# Mutating an antibody Fv against a TusA-related sulfurtransferase

The target, a TusA-related sulfurtransferase: MADRVLDYSGLKCPYPILKLSAQYPQFKQGEIIEVIGDCPTFEKDIKAWCQKLGKPILNIEKQGNKLKVTIRI

The starting Fv, numbered sequentially along each chain (H: marks heavy-chain residues, L: light-chain residues, and target residues have no prefix): VH: EVQLVQSGAEVKKPGESLKISCKGSGYTSTNFIIGWVRQMPGKGLEWMGIINLDIDFIRYSPSFQGQVTISADKSITTAYLQWSSLKASDTAMYYCARLKFLENYLTVILWGQGTLVTVSS VL: DIVMTQTPLSSPVTLGQPASISCRSSQSLVYVSGKNVLSWLQQRPGQPPRLLIYEASKRFSGVPDRFSGSGAGTDFTLKISRVEAEDVGVYYCMQTLSSPFTFGGGTKVEIK

Folding the sequences together gives this model.
């Protein structure tokens, strides 16, 4: 079960990554988060974010036209 | 008091390089987002790109991709706009602008004083 | 890119009379919450721009109540109920819904 679910579906890029970054200081180390998005650069942006901050991606799952990315903080 | 203070006016020749700065002062804030805006003489405003200083995330407007470099030094809360080779058509006023989430949307809440760049032979 | 079209290009106004500025976007500016991601800026002669209105209709802190914004979707209006001498300048609409962010072409308000 994820500790947080961040549903950014419907948001235009790059809003998902900018909102995630704004919320990130509130997360605790070790939390499992799910981030959902459907804008064209979402997958690229979230992968780059995780790489920059050293946060492992645990799963990437397609949910219709949306992508759900599970991350350990 | 929160301010954006830009570097001073520049007079340059075509082909020269230039780096101008925009320093945030008067607050400590996470998720510091700066946009760069060009205003050519007698013309309107144009977004050039944005940078999130905390995660070094940069998004250029398509017409400026490859024409300028946006960068930052988050330790001094400063964003930069840089040209490797100036053209006469780069003559303009350049503003930095602070974007902040007001409720759920990015809004430009603060503008720097502007940096006039003049490029002529 | 979302194209922002302002009319009129110039709005000469008698002091104390109202002014009305129109902004039309090429795409809806409605965010998923139903709110419109549209701002209005004022640029006085020789000064940087300043924020007047955000979310189509909300006045920013310190902005006089003679400034009001309205509209939704693709059609937005900025009104100045009684133009004062200090209101001379160029007014821009701006969208920050989608990258690249874009401005309208500007409307010059001047006293006739």
């Amino acid at each position: 079960m994820a500790d947080r679910v961040l549903d950014y579906s419907g948001l235009k890029c790059p809003y998902p990554i900018l909102k995630l970054s704004a919320q990130y200081p509130q997360f605790k180390q070790g939390e499992i988060i799910e981030v959902i998005g459907d804008c064209p650069t979402f997958e690229k942006d979230i992968k780059a974010w995780c790489q920059k901050l050293g946060k492992p991606i645990l799963n990437i799952e397609k949910q219709g036209n949306k992508l759900k990315v599970t991350i350990r903080i | 008091e929160v301010q954006l203070v830009q570097s001073g006016a520049e007079v340059k020749k075509p082909g020269e390089s230039l780096k101008i700065s925009c320093k945030g002062s008067g607050y400590t804030s996470t998720n510091f987002i700066i946009g760069w805006v060009r205003q050519m003489p007698g013309k309107g405003l144009e977004w050039m790109g944005i940078i999130n200083l905390d995660i070094d995330f940069i998004r250029y407007s398509p017409s400026f991709q490859g024409q300028v470099t946006i960068s930052a030094d988050k330790s001094i809360t400063t964003a930069y706009l840089q040209w490797s080779s100036l053209k006469a058509s780069d003559t303009a006023m350049y503003y930095c602008a602070r974007l902040k989430f007001l409720e759920n949307y990015l809004t430009v809440i603060l503008w720097g004083q502007g940096t006039l760049v003049t490029v002529s032979s | 890119d979302i194209v922002m079209t302002q009319t009129p290009l110039s709005s000469p106004v008698t002091l104390g009379q109202p002014a009305s500025i129109s902004c039309r976007s090429s795409q809806s500016l409605v965010y998923v919450s139903g709110k419109n991601v549209l701002s209005w800026l004022q640029q006085r002669p020789g000064q940087p721009p300043r924020l007047l209105i955000y979310e189509a209709s909300k006045r920013f802190s310190g902005v006089p109540d003679r400034f009001s914004g309205s509209g939704a979707g693709t059609d937005f209006t900025l009104k100045i109920s009684r133009v004062e001498a200090e209101d001379v300048g160029v007014y821009y609409c701006m969208q920050t819904l989608s990258s690249p962010f874009t401005f309208g072409g500007g409307t010059k308000v001047e006293i006739k």

All structures here are computed models, and every binding outcome is predicted from them rather than measured.

Trial 1. Q: H:Asn52 in CDR-H2 grazes Leu18 and Ser21, while L:Ser33 in CDR-L1 has no stable target contact. What does H:Asn52His + L:Ser33Gly do? A: The modelled interface improves, and this becomes the working design. H:His52 packs against both helix residues, while L:Gly33 stays out of contact. The ring plausibly fills the space better, though neither mutation is tested alone.

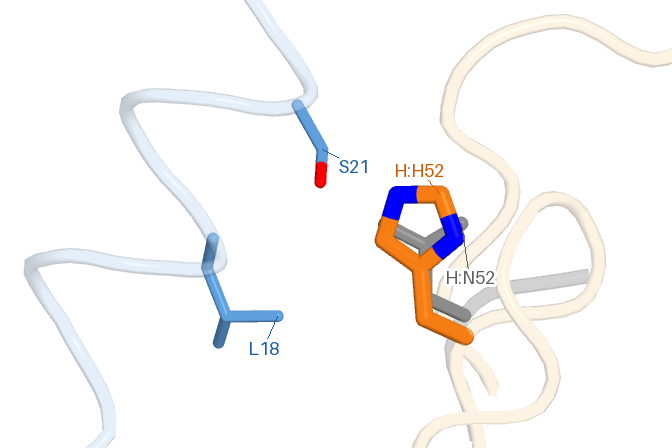
H:Asn52His beside Leu18 and Ser21, with the old side chain gray, the new one orange and target residues blue. Here and below, any dashes link polar atoms that lie close in one sampled model; a bond that most other predictions lack is treated as absent in the text.

Trial 2. Q: H:Phe57 in CDR-H2 rests on Pro14, Ile17 and Leu18, and H:Phe101 in CDR-H3 on Tyr15, Leu18, Lys19 and Ala22. How does H:Phe57Leu + H:Phe101Met fare? A: The predicted effect is positive, and both mutations are kept. H:Leu57 holds only Pro14, while H:Met101 retains all four partners. H:Asn104 gains packing with Leu11, H:Leu106 with Leu18, and L:Tyr31 with Tyr15. Slimmer hydrophobic side chains may let the surrounding loops settle closer.

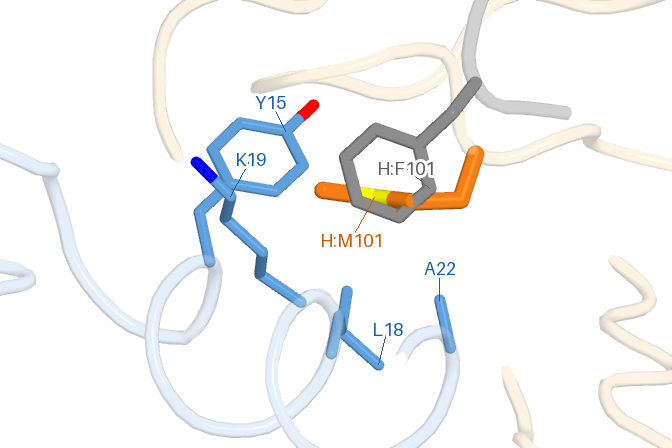
H:Phe101Met with Tyr15, Leu18, Lys19 and Ala22.

Trial 3. Q: H:His52 lies against Leu18. What follows from H:His52Leu? A: The modelled interface deteriorates sharply, so histidine stays. Leucine still meets Leu18, but H:Leu57 trades Pro14 for Ile17, and H:Ile55 reaches Lys52 and Leu53. Replacing a flat, polar ring with a branched side chain may reposition CDR-H2.

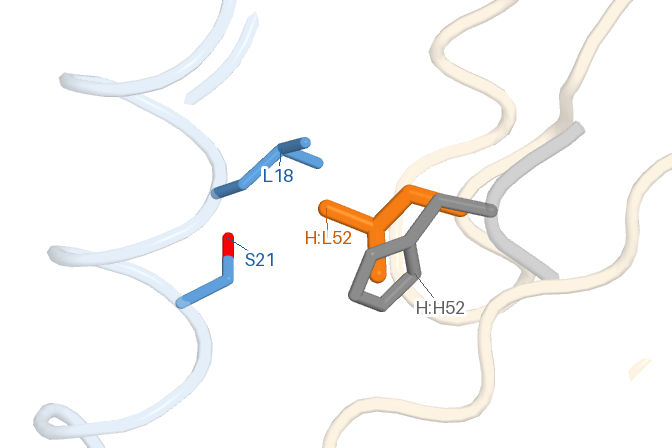
H:His52Leu with Leu18 and Ser21.

Trial 4. Q: H:Tyr105 in CDR-H3 packs against Tyr15. What does H:Tyr105Trp do? A: It is computed to be unfavorable and is dropped. Tryptophan keeps Tyr15, but H:His52 loses Leu18, H:Asn104 loses Leu11, and L:Tyr31 loses its hydrogen bond to the Lys12 backbone. The larger ring probably disturbs more than new CDR-H2 packing on Ile17 and Leu18 repays.

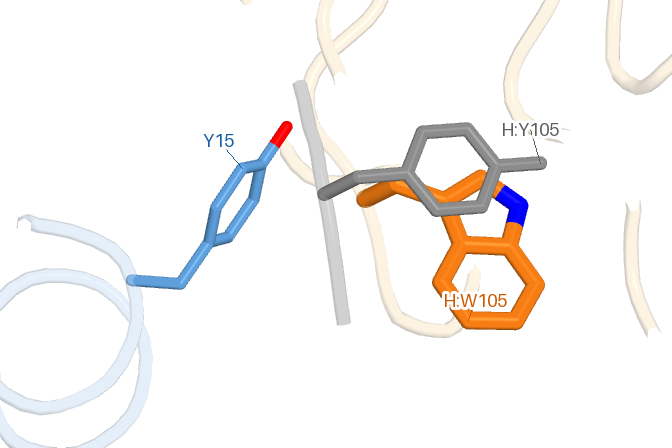
H:Tyr105Trp beside Tyr15.

Trial 5. Q: H:His52 contacts Leu18, and L:Val32 in CDR-L1 contacts Leu11. How does H:His52Thr + L:Val32Asn compare? A: The predicted effect is strongly negative, and neither is kept. H:Thr52 only brushes Leu18, while L:Asn32 exchanges Leu11 packing for a hydrogen bond to the Ser9 backbone. Poorer cover of two target leucines is a likely cost.

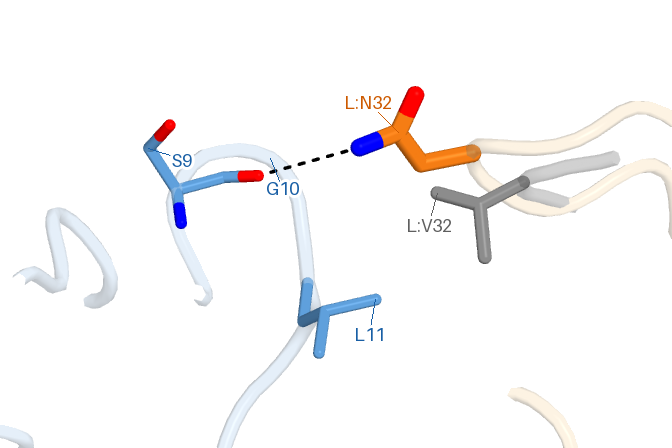
L:Val32Asn with Ser9, Gly10 and Leu11.

Trial 6. Q: L:Leu97 in CDR-L3 leans on Lys12. What comes of L:Leu97Tyr? A: The prediction is essentially unchanged, and leucine stays. Tyrosine also packs against Lys12, suggesting that either side chain can cover the lysine's hydrocarbon stem.

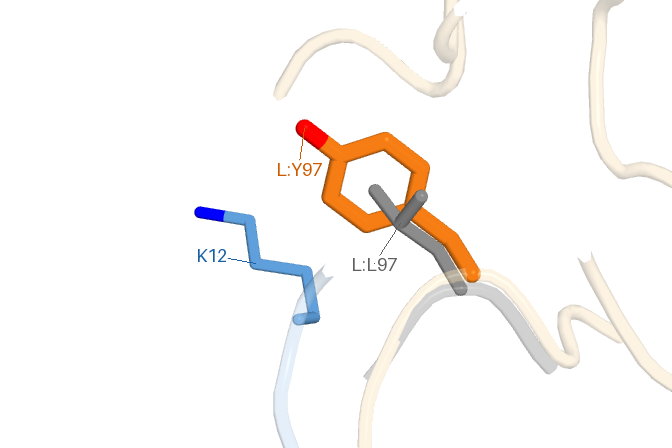
L:Leu97Tyr beside Lys12.

Trial 7. Q: In CDR-H2, H:His52 touches Leu18 and H:Arg59 forms a salt bridge with Asp45. What does H:His52Leu + H:Arg59Trp do? A: The computed effect is about neutral, and the working design stands. H:Leu52 makes only faint contact, but H:Trp59 spreads over Pro14, Ile17, Leu18 and Asp45, hydrogen bonding to the last. Since H:His52Leu alone is strongly unfavorable in the model, tryptophan appears to compensate, probably through this broad packing.

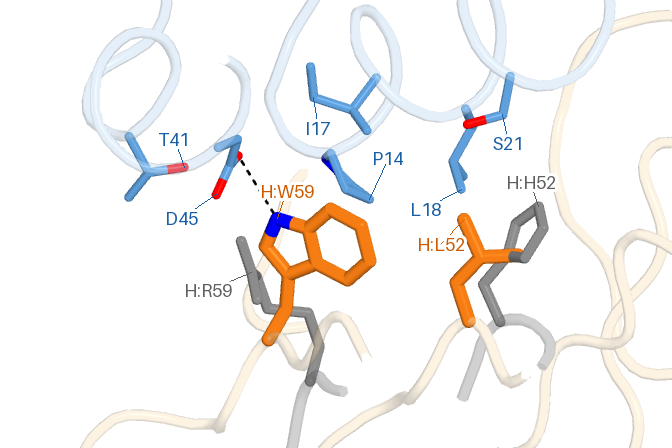
H:His52Leu + H:Arg59Trp with Pro14, Ile17, Leu18, Ser21 and Asp45.

Trial 8. Q: H:Asn31 in CDR-H1 hydrogen bonds to the Ser21 backbone. How does H:Asn31Phe fare? A: It is computed to be highly unfavorable and is discarded. Phenylalanine packs against Ser21 and Pro25 but cannot supply the hydrogen bond, and contacts with Leu11 and Lys12 lapse elsewhere. A small polar group seems to suit this site better.

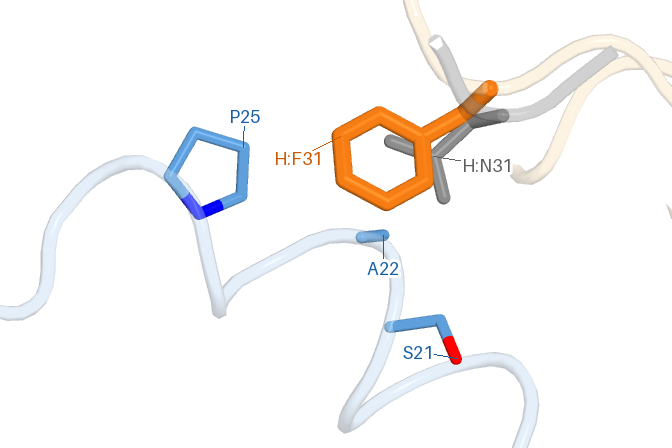
H:Asn31Phe with Ser21, Ala22 and Pro25.

Trial 9. Q: H:Ile33 in CDR-H1 skims Leu18, and L:Ser99 in CDR-L3 has no lasting contact. What follows from H:Ile33Tyr + L:Ser99Asn? A: The modelled interface deteriorates, so both are dropped. H:Tyr33 packs against Leu18 and hydrogen bonds to its backbone, while L:Asn99 just reaches Pro14. However, H:His52 and H:Leu106 both lose Leu18, suggesting that tyrosine crowds out existing partners.

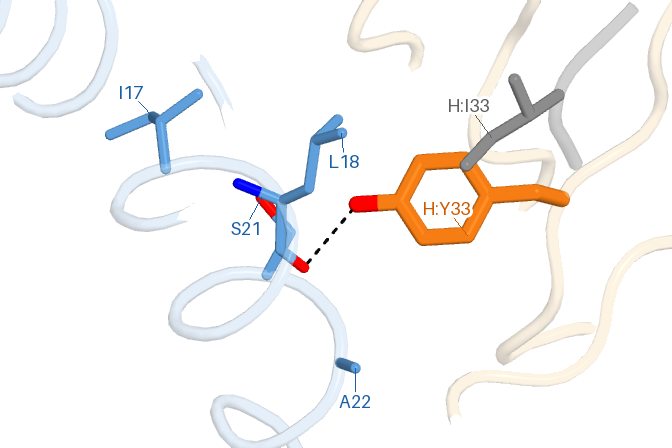
H:Ile33Tyr with Ile17, Leu18, Ser21 and Ala22.

Trial 10. Q: L:Val32 sits against Leu11 in a target loop. What does L:Val32Asn do alone? A: The predicted effect is strongly negative, and valine stays. Asparagine finds no stable partner, and neighboring L:Tyr31 loses its hold on Lys12 and Tyr15. The nonpolar contact with Leu11 probably helps position CDR-L1.

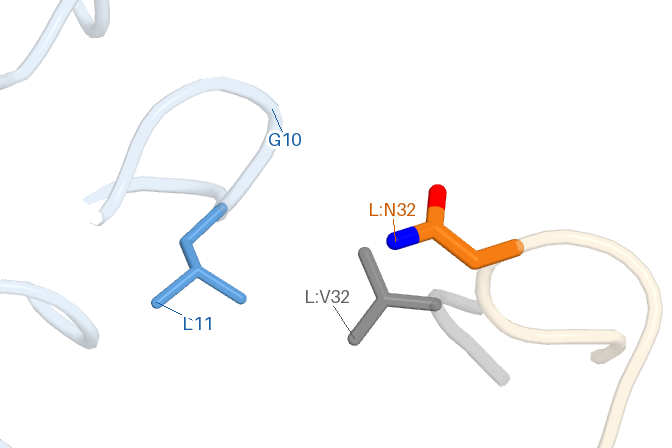
L:Val32Asn with Gly10 and Leu11.

Trial 11. Q: H:Tyr105 rests on Tyr15, and L:Ser98 in CDR-L3 grazes Lys12. How does H:Tyr105Phe + L:Ser98Glu compare? A: The modelled interface deteriorates greatly, and the pair is rejected. L:Glu98 gains packing and a salt bridge with Lys12, but H:Phe105 scarcely meets Tyr15, and H:His52 and H:Met101 lose Leu18. The lost packing may outweigh the charge pair, though either mutation could be responsible.

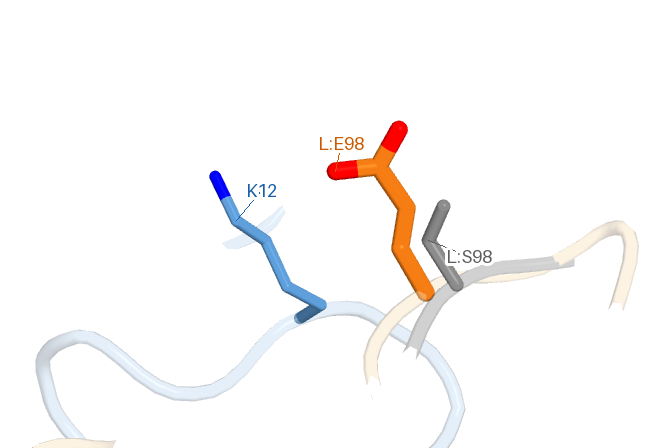
L:Ser98Glu beside Lys12.

Trial 12. Q: L:Ser99 in CDR-L3 makes no persistent target contact. What comes of L:Ser99Leu? A: It is computed to be favorable and joins the working design. Leucine packs against Pro14 with no contacts lost elsewhere. It likely covers nonpolar surface on the proline ring that serine is too short and polar to use.

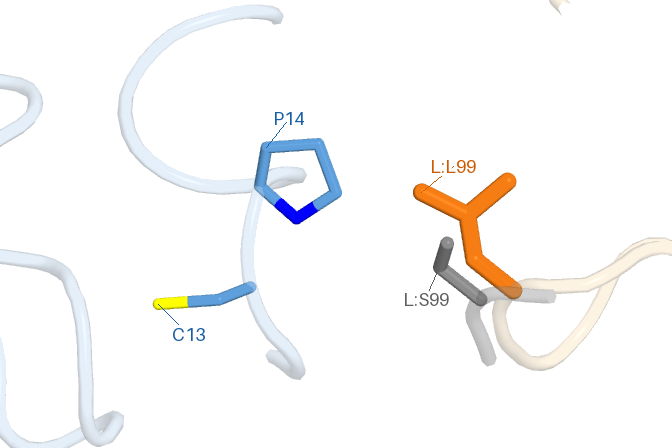
L:Ser99Leu with Cys13 and Pro14.

Trial 13. Q: L:Tyr31 in CDR-L1 contacts Leu11, Lys12 and Tyr15 and hydrogen bonds to the Lys12 backbone, while L:Leu97 also touches Lys12. What does L:Tyr31Trp + L:Leu97Asp do? A: The predicted effect is negative, and neither is kept. L:Asp97 forms a salt bridge with Lys12, but L:Trp31 holds only Leu11 and Tyr15, and L:Val32 and H:Asn104 lose Leu11. A bulkier ring without the hydroxyl may fit this loop poorly.

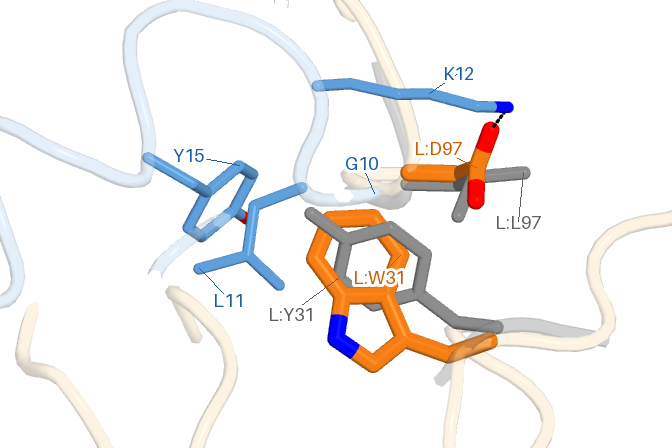
L:Tyr31Trp + L:Leu97Asp with Gly10, Leu11, Lys12 and Tyr15.

Trial 14. Q: H:Tyr105 and L:Tyr31 both meet Tyr15, and the latter also engages Leu11 and Lys12. How does H:Tyr105Arg + L:Tyr31Ala fare? A: The pair is computed to be unfavorable and is set aside. H:Arg105 only brushes Tyr15, and L:Ala31 has no stable contact. Removing both rings probably leaves this patch poorly covered.

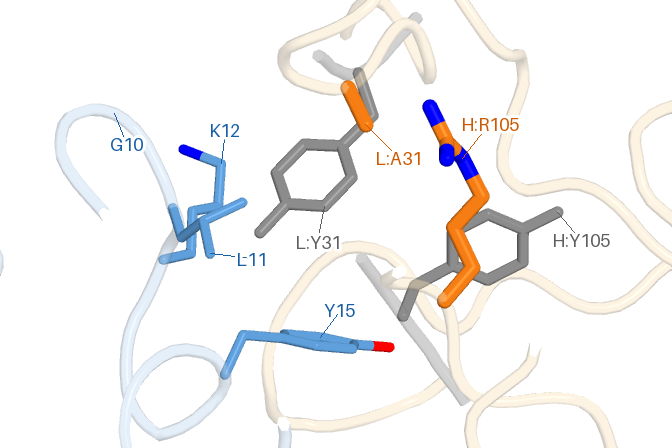
H:Tyr105Arg + L:Tyr31Ala with Gly10, Leu11, Lys12 and Tyr15.

Trial 15. Q: H:His52 packs against Leu18 and Ser21, while H:Asn104 in CDR-H3 touches Leu11 and hydrogen bonds to Lys19. What follows from H:His52Ser + H:Asn104Gln? A: A large negative effect is predicted, so the working design stands. H:Ser52 hardly reaches Leu18, and H:Gln104 loses Leu11, though it has a backbone hydrogen bond with Lys19. Reduced packing at both sites may contribute.

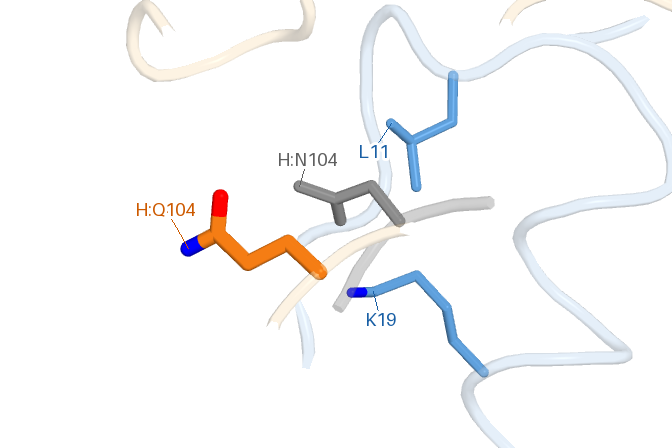
H:Asn104Gln with Leu11 and Lys19.

Trial 16. Q: In CDR-H3, H:Glu103 skims Lys19, while H:Leu106 packs against Tyr15 and Leu18 and makes a backbone hydrogen bond to Tyr15. What does H:Glu103Thr + H:Leu106Val do? A: The prediction stays about level, and the pair is not adopted. H:Thr103 remains peripheral, and H:Val106 gives up Leu18 but keeps both Tyr15 interactions, which may be the ones that matter more.

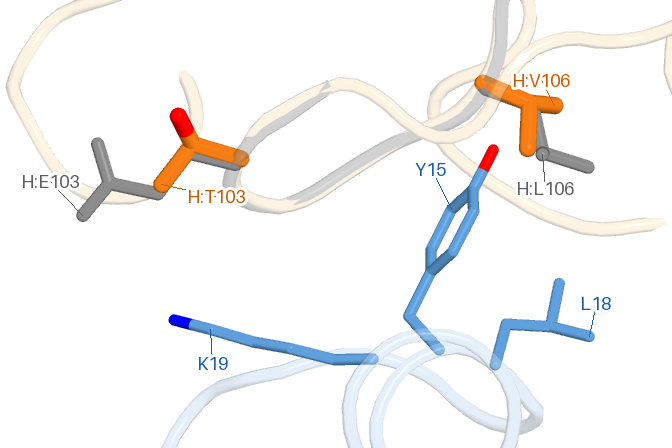
H:Glu103Thr + H:Leu106Val with Tyr15, Leu18 and Lys19.

Trial 17. Q: H:Asn104 touches Leu11 and hydrogen bonds to Lys19. How does H:Asn104Pro compare? A: The modelled interface deteriorates, and asparagine stays. Proline merely grazes Tyr15 and Lys19, and L:Tyr31 loses its Tyr15 packing. The missing polar group and a stiffer backbone are both plausible causes.

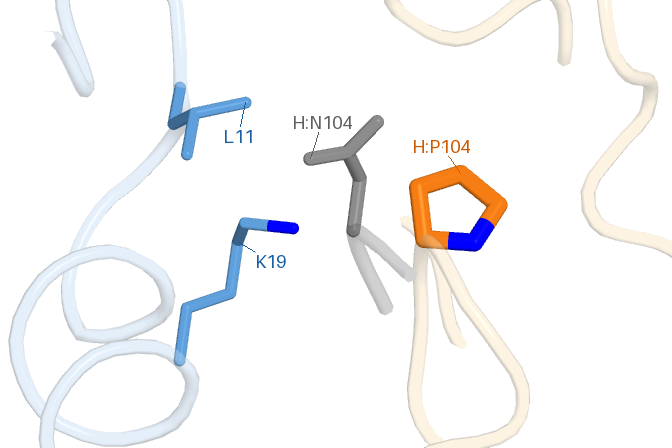
H:Asn104Pro with Leu11 and Lys19.

Trial 18. Q: H:Met101 spans Tyr15, Leu18, Lys19 and Ala22, and H:Leu106 shares the first two. What comes of H:Met101Val + H:Leu106Tyr? A: It is computed to be highly unfavorable and is dropped. The model yields no reliable placement of the binder, so contacts cannot explain the result.

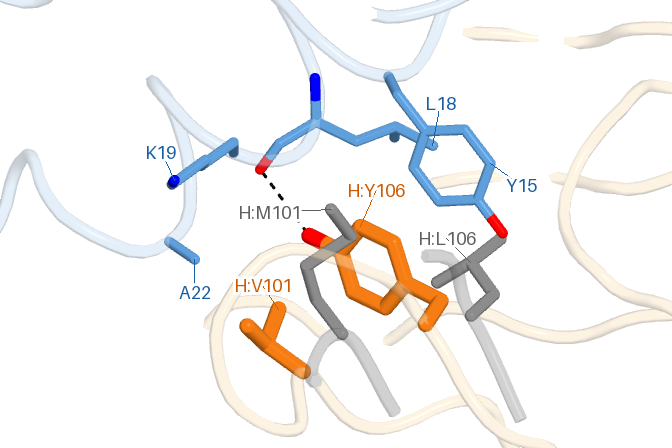
H:Met101Val + H:Leu106Tyr with Tyr15, Leu18, Lys19 and Ala22.

The best design is the one from trial 12, carrying H:Asn52His + H:Phe57Leu + H:Phe101Met + L:Ser33Gly + L:Ser99Leu. Its interface is modelled with confidence, and the predicted effect relative to the start is strongly positive.

Its sequence: VH: EVQLVQSGAEVKKPGESLKISCKGSGYTSTNFIIGWVRQMPGKGLEWMGIIHLDIDLIRYSPSFQGQVTISADKSITTAYLQWSSLKASDTAMYYCARLKMLENYLTVILWGQGTLVTVSS VL: DIVMTQTPLSSPVTLGQPASISCRSSQSLVYVGGKNVLSWLQQRPGQPPRLLIYEASKRFSGVPDRFSGSGAGTDFTLKISRVEAEDVGVYYCMQTLSLPFTFGGGTKVEIK

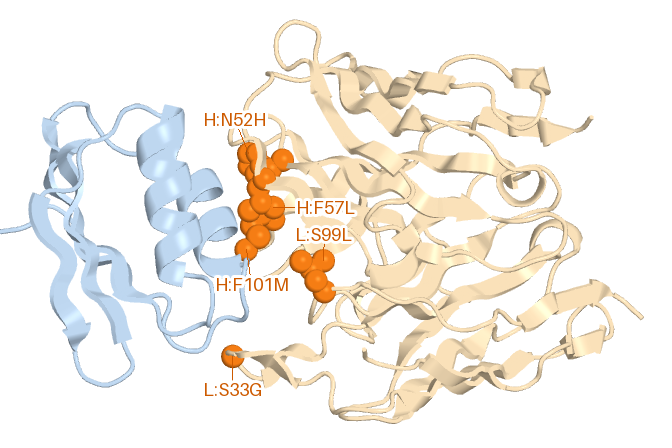
The whole final complex, with the target pale blue, the binder pale orange and side chains that differ from the start as orange spheres.

Along the target's helix, the predictions favor moderately sized side chains sharing the surface around Leu18: histidine at H:52, flexible methionine at H:101 and an aliphatic residue at H:106. Pro14 takes nonpolar cover from leucines at L:99 and H:57. Around Leu11, Lys12 and Tyr15, they favor tyrosines at L:31 and H:105 and a small hydrophobic residue at L:32.

The favored design also keeps hydrogen-bonding asparagines at H:31 and H:104, backbone hydrogen bonds from H:Leu106 and L:Thr96 to Tyr15, and salt bridges from H:Asp56 to Lys52 and H:Arg59 to Asp45. Tyrosine is tolerated at L:97, and tryptophan is a possible alternative at H:59, though it is seen only alongside H:His52Leu.

The predictions argue against extra bulk at H:31 or H:105, asparagine at L:32, proline at H:104, and replacing H:His52 without compensation. They give no support to gaining a salt bridge with Lys12 at the expense of existing packing.